# Side-chain replacements in a nanobody designed against an abasic site processing protein

The target was an abasic site processing protein from Hyphomicrobiales, possibly a single domain of it.

Target sequence: MHIGRLGVENRCVVPWTSFAEPDPNGQFTGGPVPNAWFAINEERPLAWFAGIYVPQWESVRKVRDGLETLDLYGFLTTEPNGVVAPVHQKAMPVILTTQDEVDRWLTEDWQSAKDLQRPLPDNLLTRVSAI

Starting nanobody sequence: QVQLVESGGALVQPGGSLRLSCAASGFTSSGLAYSWYRQAPGKEREWVAAITTSGGRTSYEDSVKGRFTISRDDARNTVYLQMNSLKPEDTAVYYCARLSLVGDITRRYWGQGTQVTVSS

Here is the predicted structure of the unmutated complex.
């Protein structure tokens, strides 16, 4: 958890229509770990992860190496819901599904925004085929 | 091609007011959010205020709450910072920033800054 980076100035969102987690339960002996894929539903509408980044706009690296911008992304995580837990039991990303949630993540102080740190309800996430 | 241009910085007495403007041009979408940052001599740049482009939700750093107001004029593609009850510690170069999605990544764009000086 990046507690010192939870301020509004460090927040972003990462758009997606589907995402994957490694699924060891689908692995054949001697084969690679396959991916499990998830989306809001079969129509794969747009959703977002609650992101945190540390932009390097005036870093020491810019002074030595010339002007350069480096965006780093981390995701706020929560306990997995009933859809993700069978695949990845430790955590899932915090998912935002409405413009209001996105706006809250981008603007509210942490005391208010921390209520967004919760698993997405099971009925709002579906396991889907890989694209 | 994309550009943010700040204006309105000035020398002002303590207790005075200023309104900063940030004019955006060349962007193909409304973006995610606008922010104001400031940088005093010898200090790191710090966040001041933010406003979302969709819902108009605002947020402020604690030291400016109640004194500063961020707002948007969509028709003019301009963001404002109304600064009241100015103090010497508000002296800084003020930068406008815009958070946008470019493809599937988030990018922050910066203006060149406008100087605010609060001095008697």
């Amino acid at each position: 958890m990046h507690i010192g980076r939870l301020g509004v100035e460090n927040r972003c969102v990462v758009p997606w229509t589907s995402f994957a987690e490694p699924d060891p339960n689908g692995q054949f002996t001697g084969g690679p770990v396959p991916n499990a894929w998830f989306a809001i539903n079969e129509e794969r509408p747009l959703a977002w992860f609650a992101g945190i980044y540390v932009p390097q706009w005036e870093s020491v690296r810019k002074v030595r190496d010339g002007l350069e911008t480096l965006d780093l992304y981390g995701f706020l995580t929560t306990e997995p819901n009933g859809v993700v837990a069978p695949v990845h039991q430790k955590a899932m990303p915090v998912i935002l599904t409405t413009q209001d949630e996105v706006d809250r993540w981008l603007t509210e102080d942490w005391q208010s925004a921390k209520d967004l740190q919760r698993p997405l309800p099971d009925n709002l996430l579906t396991r889907v085929s890989a694209i | 091609q994309v550009q943010l241009v700040e204006s309105g910085g000035a020398l002002v007495q303590p207790g005075g007011s200023l309104r900063l403007s940030c004019a955006a041009s060349g962007f193909t979408s409304s973006g995610l959010a606008y922010s104001w940052y400031r940088q005093a001599p010898g200090k790191e740049r710090e966040w001041v205020a933010a406003i979302t482009t969709s819902g108009g939700r605002t947020s402020y750093e604690d030291s400016v709450k109640g004194r500063f107001t961020i707002s948007r004029d969509d028709a003019r593609n301009t963001v404002y910072l109304q600064m009241n009850s100015l103090k010497p510690e508000d002296t800084a170069v003020y930068y406008c920033a815009r958070l946008s999605l470019v493809g599937d990544i988030t990018r922050r764009y910066w203006g060149q800054g406008t100087q605010v000086t609060v001095s008697s």

The site had two main parts. One was a target helix carrying Gln99, Asp100, Asp103 and Thr107, followed by Glu108, and this largely polar, acidic surface faced the nanobody's second binding loop, CDR2. The other was a more hydrophobic patch of target strand residues, including Cys12, Val13, Pro15 and Tyr53, which met CDR3 and part of CDR1. Nearby, the nanobody's framework residue Trp47 rested against target Val8 and Glu9.

Numbering is sequential along each chain and follows no antibody scheme. Residues belong to the binder unless marked as the target's. All structures and binding changes were computational predictions, with nothing measured. Each variant was made from, and compared with, the best design up to that point, called the working design.

## Ile105Gly

Ile105Gly, in CDR3, improved predicted binding. The isoleucine had only grazed target Tyr73, and the glycine made similarly light contact with target Pro15 and Tyr73. Elsewhere in the loop, Arg108 gained a salt bridge to target Asp71. Glycine allows backbone angles that a branched residue cannot adopt, so it may have let the loop settle at little cost in packing. This variant became the working design.

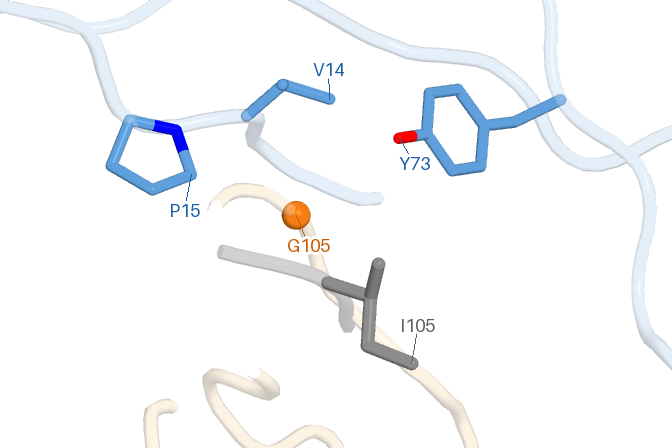
Ile105Gly, with the old side chain in gray, the new residue in orange and target Val14, Pro15 and Tyr73 in blue. Throughout, dashed lines are the polar contacts of just the one model drawn; the text goes by what most predictions agree on, which may be fewer bonds.

## Ala33Leu + Gly55Ser

Pairing Ala33Leu in CDR1 with Gly55Ser in CDR2 gave a predicted gain. Alanine had brushed target Leu106, and leucine lightly touched both that residue and target Thr107. Gly55 had made only marginal contact with target Asp103 in the working design, whereas serine formed a hydrogen bond to it. Neighboring Ser54 also gained hydrogen bonds to target Gln99 and Asp103.

Small hydroxyl groups suit the amide and carboxylate on this helix, which offered a plausible explanation, but neither replacement was tested alone. Both were carried forward.

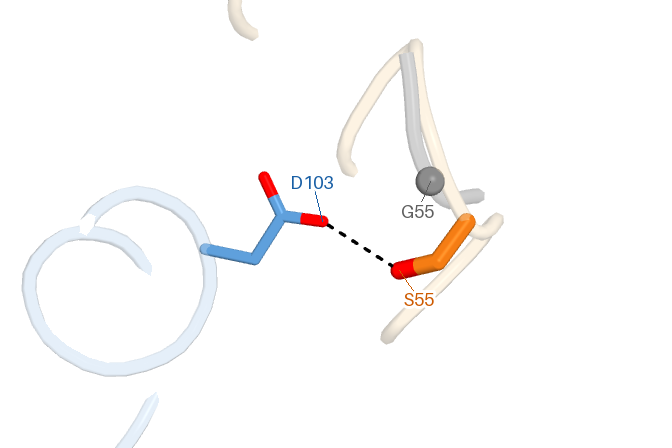
Gly55Ser beside target Asp103.

## Arg108Val

With Arg108Val in CDR3, computed binding went down sharply. Arginine had lain against target Tyr53 and hydrogen-bonded to it. The valine variant could not be placed reliably on the target, so its contacts were unknown. A short, nonpolar side chain probably lacked both the reach and the hydrogen-bond donors used here. Arg108 stayed.

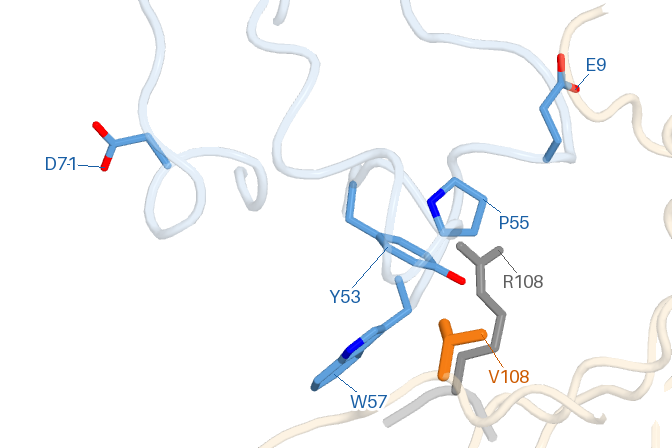
Arg108Val with target Glu9, Tyr53, Pro55, Trp57 and Asp71.

## Arg57His

The CDR2 replacement Arg57His was computed to be unfavorable. Arginine had formed salt bridges with target Asp100 and Glu108 while lying across target Asp103 and Thr107. Histidine kept the contact with target Thr107 and added a hydrogen bond there, but the salt bridges disappeared. Being shorter and mostly uncharged at neutral pH, it was probably a poorer match for this acidic surface, and it was not kept.

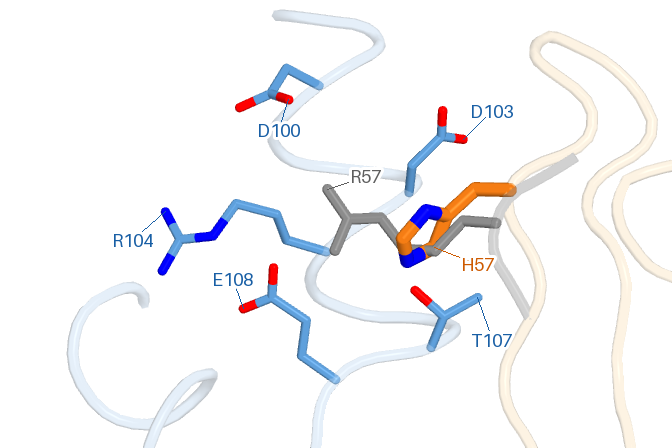
Arg57His with target Asp100, Asp103, Arg104, Thr107 and Glu108.

## Ser54His + Arg57Ser

Ser54His + Arg57Ser, both in CDR2, produced a large predicted loss. His54 still touched target Gln99 but lacked serine's hydrogen bonds to target Gln99 and Asp103. Ser57 retained only the contact with target Thr107. The binder shifted, and Leu101 came away from target Trp48.

New contacts, from Thr52 to target Thr107 and from the Ser55 backbone to target Asp103, did not compensate. Losing hydrogen bonds and salt bridges together likely loosened CDR2's hold on the helix, though each replacement's share was unknown. The pair was discarded.

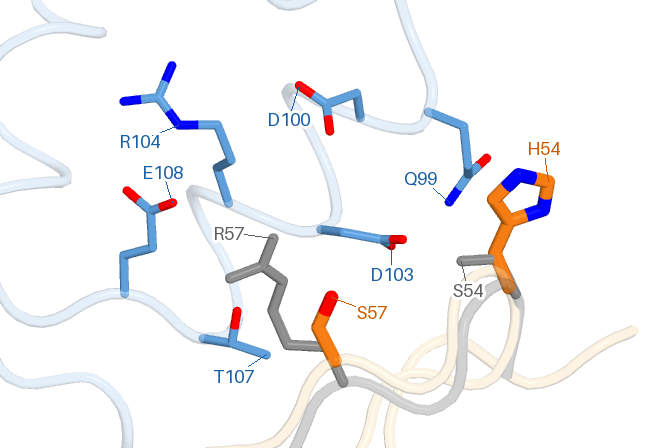
Ser54His + Arg57Ser with target Gln99, Asp100, Asp103, Thr107 and Glu108.

## Leu101Val

Computed binding went up with Leu101Val in CDR3. Both leucine and valine sat against target Pro15 and Trp48, so the contacts did not explain the difference. Valine preserved the hydrophobic character suited to those rings, and its smaller size may simply have fitted more comfortably. Val101 joined the working design.

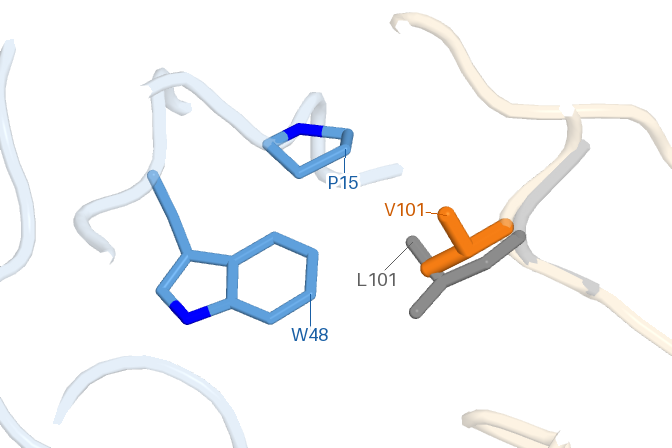
Leu101Val beside target Pro15 and Trp48.

## Ser29Gly

Ser29Gly, in CDR1, left predicted binding essentially unchanged. Neither residue made persistent contact with the target, so removing the hydroxyl apparently took nothing from the interface. The working design kept Ser29.

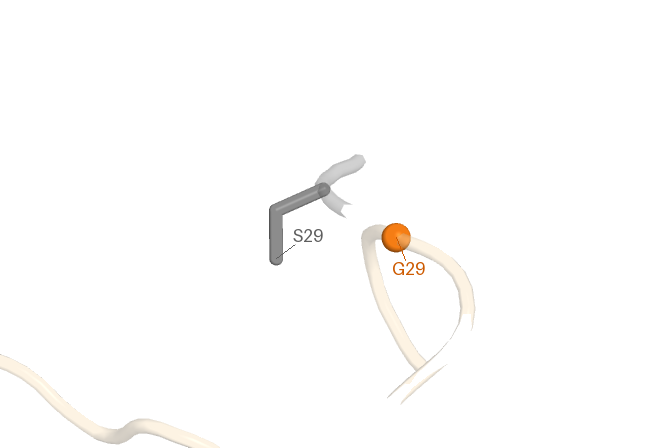
Ser29Gly, with no target residue near enough to be drawn.

## Ser59Leu

Ser59Leu, in CDR2, was expected to hurt binding severely. Serine had nestled against target Thr107 and hydrogen-bonded to its backbone. No dependable binding arrangement emerged for the leucine variant. Leucine's side chain cannot make that bond, and its bulk may also have prevented a close approach to the end of the helix. Ser59 was retained.

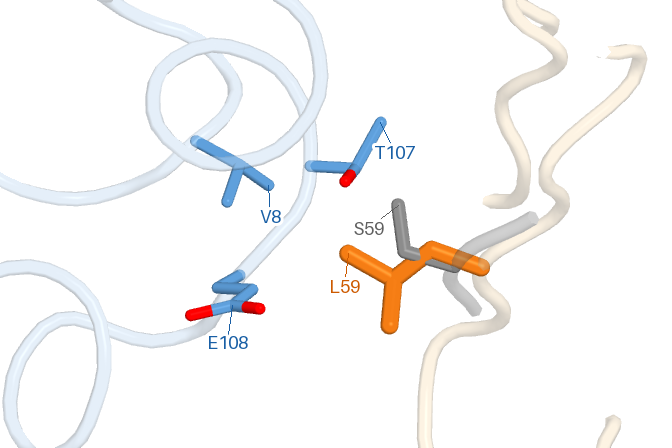
Ser59Leu with target Val8, Thr107 and Glu108.

## Ser30Thr

The CDR1 replacement Ser30Thr was computed to be about neutral. Like serine, threonine found no lasting partner on the target, and its extra methyl group presumably had nothing to engage. It was not carried forward.

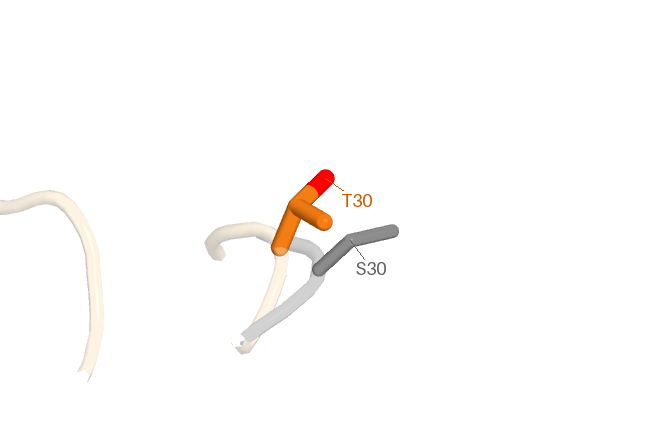
Ser30Thr, with no target residue within drawing distance.

## Leu33Tyr

Predicted binding was greatly reduced by Leu33Tyr in CDR1. Leucine had rested against target Leu106 in the working design. Tyrosine kept that contact and added a hydrogen bond to the backbone of target Arg11, so the contacts alone did not account for the loss. The long, rigid ring may have crowded the interface, and an extra hydrogen bond need not repay such a cost. Leu33 remained.

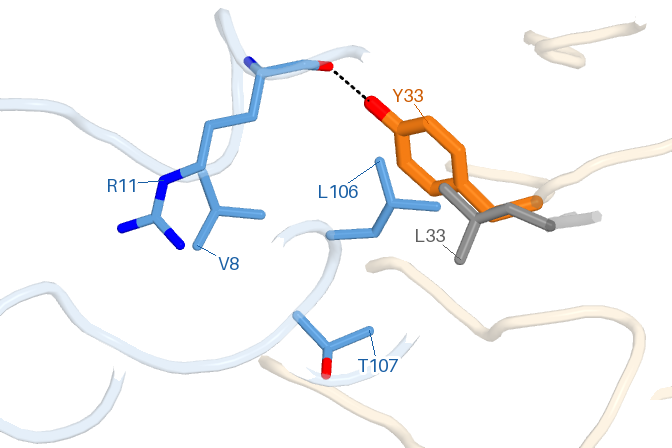
Leu33Tyr with target Val8, Arg11, Leu106 and Thr107.

## Leu32Asp + Leu99Ile

Leu32Asp in CDR1 and Leu99Ile in CDR3 were together computed to be strongly unfavorable. Leu32 had leaned on target Trp48, and Leu99 on target Cys12 and Leu106. The variant's position on the target was too uncertain to give contacts.

Burying aspartate's charge against a hydrophobic surface would be costly, and isoleucine, which branches closer to the backbone, might not fit the space that leucine filled. Either or both could have been responsible, and neither was kept.

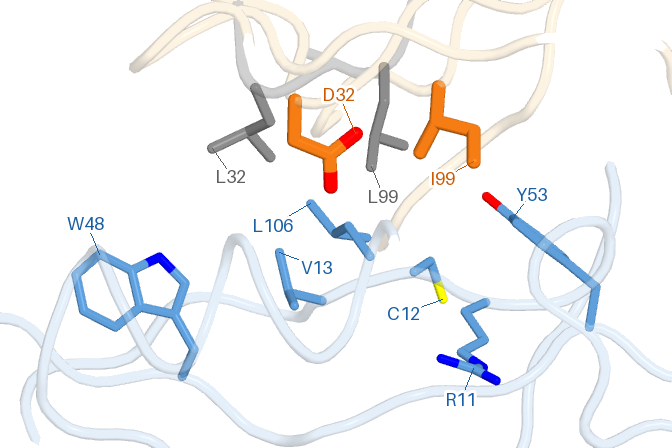
Leu32Asp + Leu99Ile with target Cys12, Val13, Trp48, Tyr53 and Leu106.

## Leu99Trp + Thr106Ile

The CDR3 pair Leu99Trp + Thr106Ile brought a steep predicted loss. Tryptophan met target Tyr53 in place of leucine's partners, target Cys12 and Leu106. Isoleucine touched target Cys12, Val13 and Tyr73 but gave up threonine's hydrogen bond to the backbone of target Val13.

Although Leu32 gained contact with target Val13, Leu33 parted from target Leu106, framework Tyr37 no longer lay against target Glu9, and Ser59 lost its bond to the backbone of target Thr107. Such scattered losses suggested that the added bulk disturbed the seating of the whole binder. The working design stayed as it was.

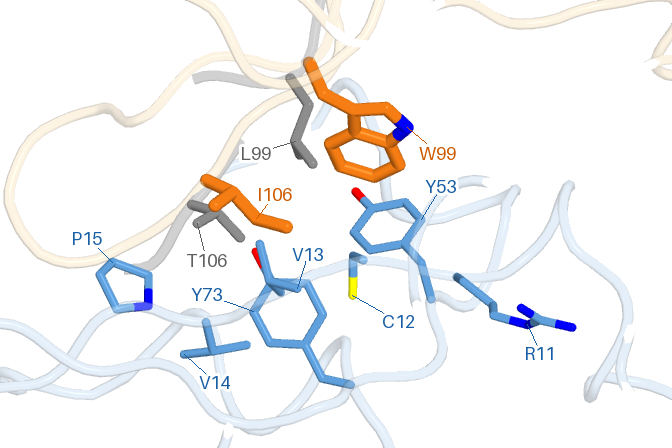
Leu99Trp + Thr106Ile with target Cys12, Val13, Tyr53 and Tyr73.

## Leu32Met

Leu32Met, in CDR1, made no appreciable difference to computed binding. Methionine preserved leucine's contact with target Trp48 and also reached target Val13, while Thr106 gained contacts with target Cys12 and Tyr73. The position seemed to tolerate another hydrophobic side chain of similar size, but the additional contacts brought no predicted advantage. Leu32 was kept.

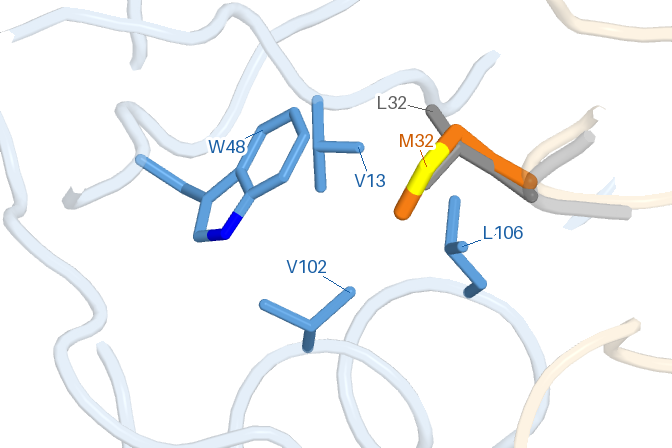
Leu32Met with target Val13, Trp48, Val102 and Leu106.

## Ser55Lys

After Ser55Lys in CDR2, predicted binding stayed about level. Serine's hydrogen bond to target Asp103 gave way to a glancing contact, with no salt bridge despite the opposite charges. The bond may have been worth little by itself, or general attraction to the acidic helix may have offset its loss. The working design retained Ser55.

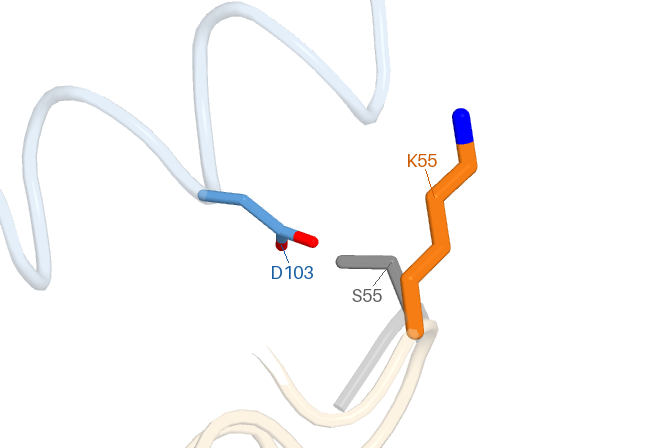
Ser55Lys beside target Asp103.

## Leu99Phe

Leu99Phe, in CDR3, reduced predicted binding. Phenylalanine stayed against target Cys12 but exchanged target Leu106 for target Tyr53, and Leu33 also lost contact with target Leu106. This single replacement suggested that hydrophobicity was not enough at position 99: a flat ring seemed to fit less well than leucine's branched chain. It was set aside.

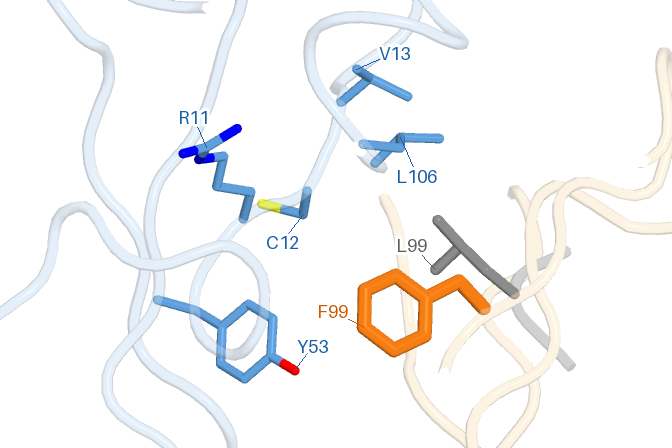
Leu99Phe with target Arg11, Cys12, Val13, Tyr53 and Leu106.

## Thr52Asp + Arg108Tyr

Combining Thr52Asp in CDR2 with Arg108Tyr in CDR3 sent computed binding far down. Thr52 had sat against target Asp103. Arg108 had hydrogen-bonded to the backbone of target Glu9, lain along target Tyr53 and formed a salt bridge with target Asp71.

The variant adopted a different pose, in which Asp52 hydrogen-bonded to target Thr17, and Tyr108 contacted target Val14 and Tyr73, with a backbone hydrogen bond to the latter. Repulsion from the acidic helix and the loss of arginine's interactions could each have disfavored the earlier arrangement. Neither replacement was adopted.

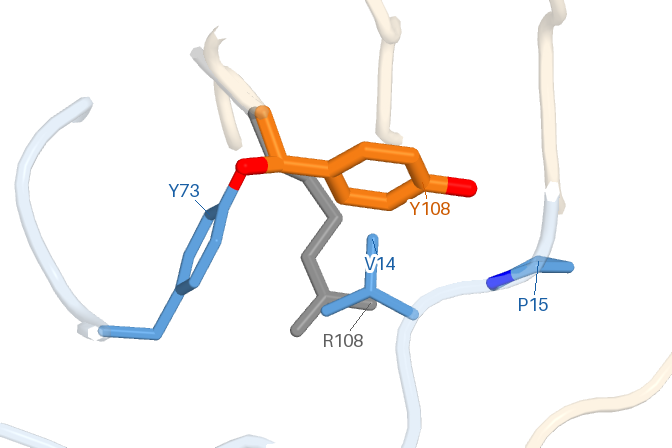
Arg108Tyr with target Val14, Pro15 and Tyr73, the old binder superimposed on the new pose.

## Thr106Tyr

Thr106Tyr, in CDR3, was computed to be highly unfavorable. Threonine had hydrogen-bonded to the backbone of target Val13, and the tyrosine variant yielded no trustworthy placement. Both residues carry a hydroxyl, but tyrosine holds it much farther from the main chain, probably too far to reproduce a close approach to the strand. Thr106 stayed.

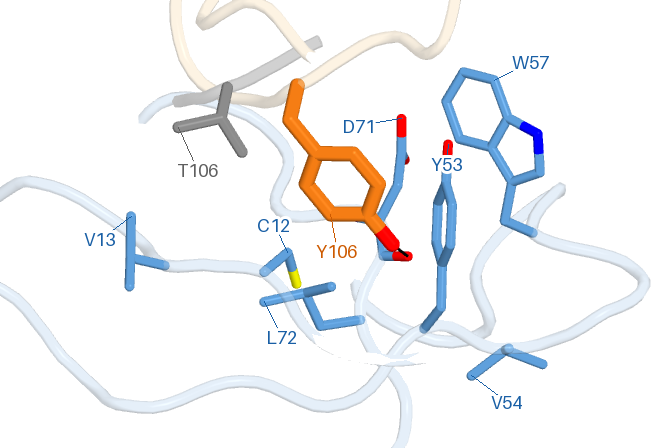
Thr106Tyr with target Cys12, Val13, Tyr53, Trp57 and Asp71.

## Leu99Tyr + Arg107Phe

Leu99Tyr + Arg107Phe, both in CDR3, was expected to hurt binding. Tyr99 kept leucine's contacts with target Cys12 and Leu106, reached target Leu70 and hydrogen-bonded to the backbone of target Val13. Arg107 had touched target Leu70, whereas Phe107 met target Leu67.

The binder shifted, bringing Tyr109 against target Leu67 and adding hydrogen bonds from Arg108 to target Tyr53 and from the Ser55 backbone to target Asp103. However, Leu33 left target Leu106, and Tyr37 lost both its packing against target Glu9 and its bond to that residue's backbone. These losses may have outweighed the gains, though the effects of the two replacements could not be separated. The pair was dropped.

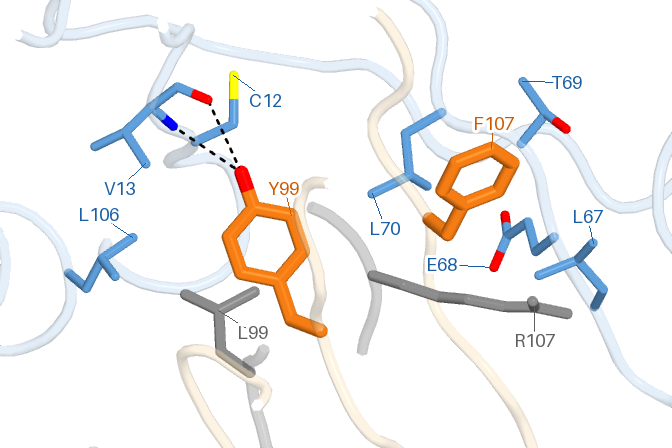
Leu99Tyr + Arg107Phe with target Cys12, Val13, Leu67, Leu70 and Leu106.

## The final design

The best design overall carried Ala33Leu + Gly55Ser + Leu101Val + Ile105Gly. Its predicted binding was greatly improved over the starting nanobody's, and its interface was modelled with moderate confidence.

Final sequence: QVQLVESGGALVQPGGSLRLSCAASGFTSSGLLYSWYRQAPGKEREWVAAITTSSGRTSYEDSVKGRFTISRDDARNTVYLQMNSLKPEDTAVYYCARLSVVGDGTRRYWGQGTQVTVSS

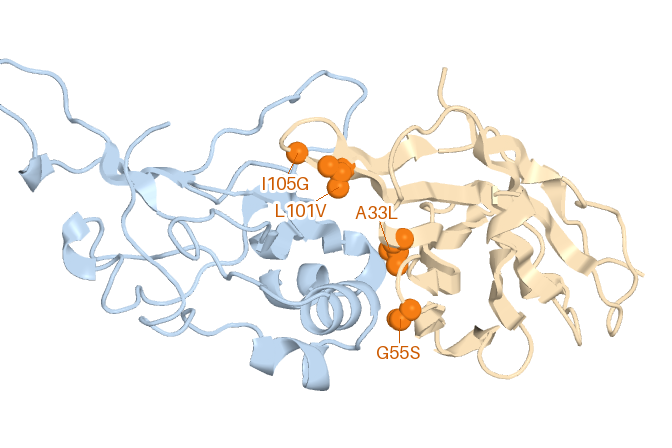
The whole final complex, with the target in pale blue, the binder in pale orange and the side chains that differ from the start as orange spheres.

## What this target wanted from a binder

Along the acidic helix, the predictions favored a long, positive side chain accompanied by small polar ones. Arg57 bridged target Asp100 and Glu108, Ser59 bonded to the backbone of target Thr107, and Ser54 bonded to target Gln99 and Asp103. Position 55 accepted serine or lysine.

On the hydrophobic surface, they favored moderately sized, nonaromatic side chains: leucine or methionine at 32 against target Trp48, leucines at 33 and 99 around target Leu106, and valine at 101 against target Pro15 and Trp48. CDR3 also fared best with glycine at 105, Thr106 bonded to the backbone of target Val13, and Arg108 spanning target Glu9, Tyr53 and Asp71. Framework Tyr37 and Trp47 met target Glu9, and Asp104 formed a salt bridge with target Arg64, but none of these three positions was varied.

The predictions argued against shortening the arginines at 57 and 108, putting bulky residues at 59 or 106, or placing tyrosine at 33. Every variant with an aromatic residue at 99 lost predicted binding along with the contact between Leu33 and target Leu106. Aspartate at 32 or 52 was also suspect, though each was tried only in a pair. Small changes at 29 and 30, which did not engage the target, offered no computed benefit.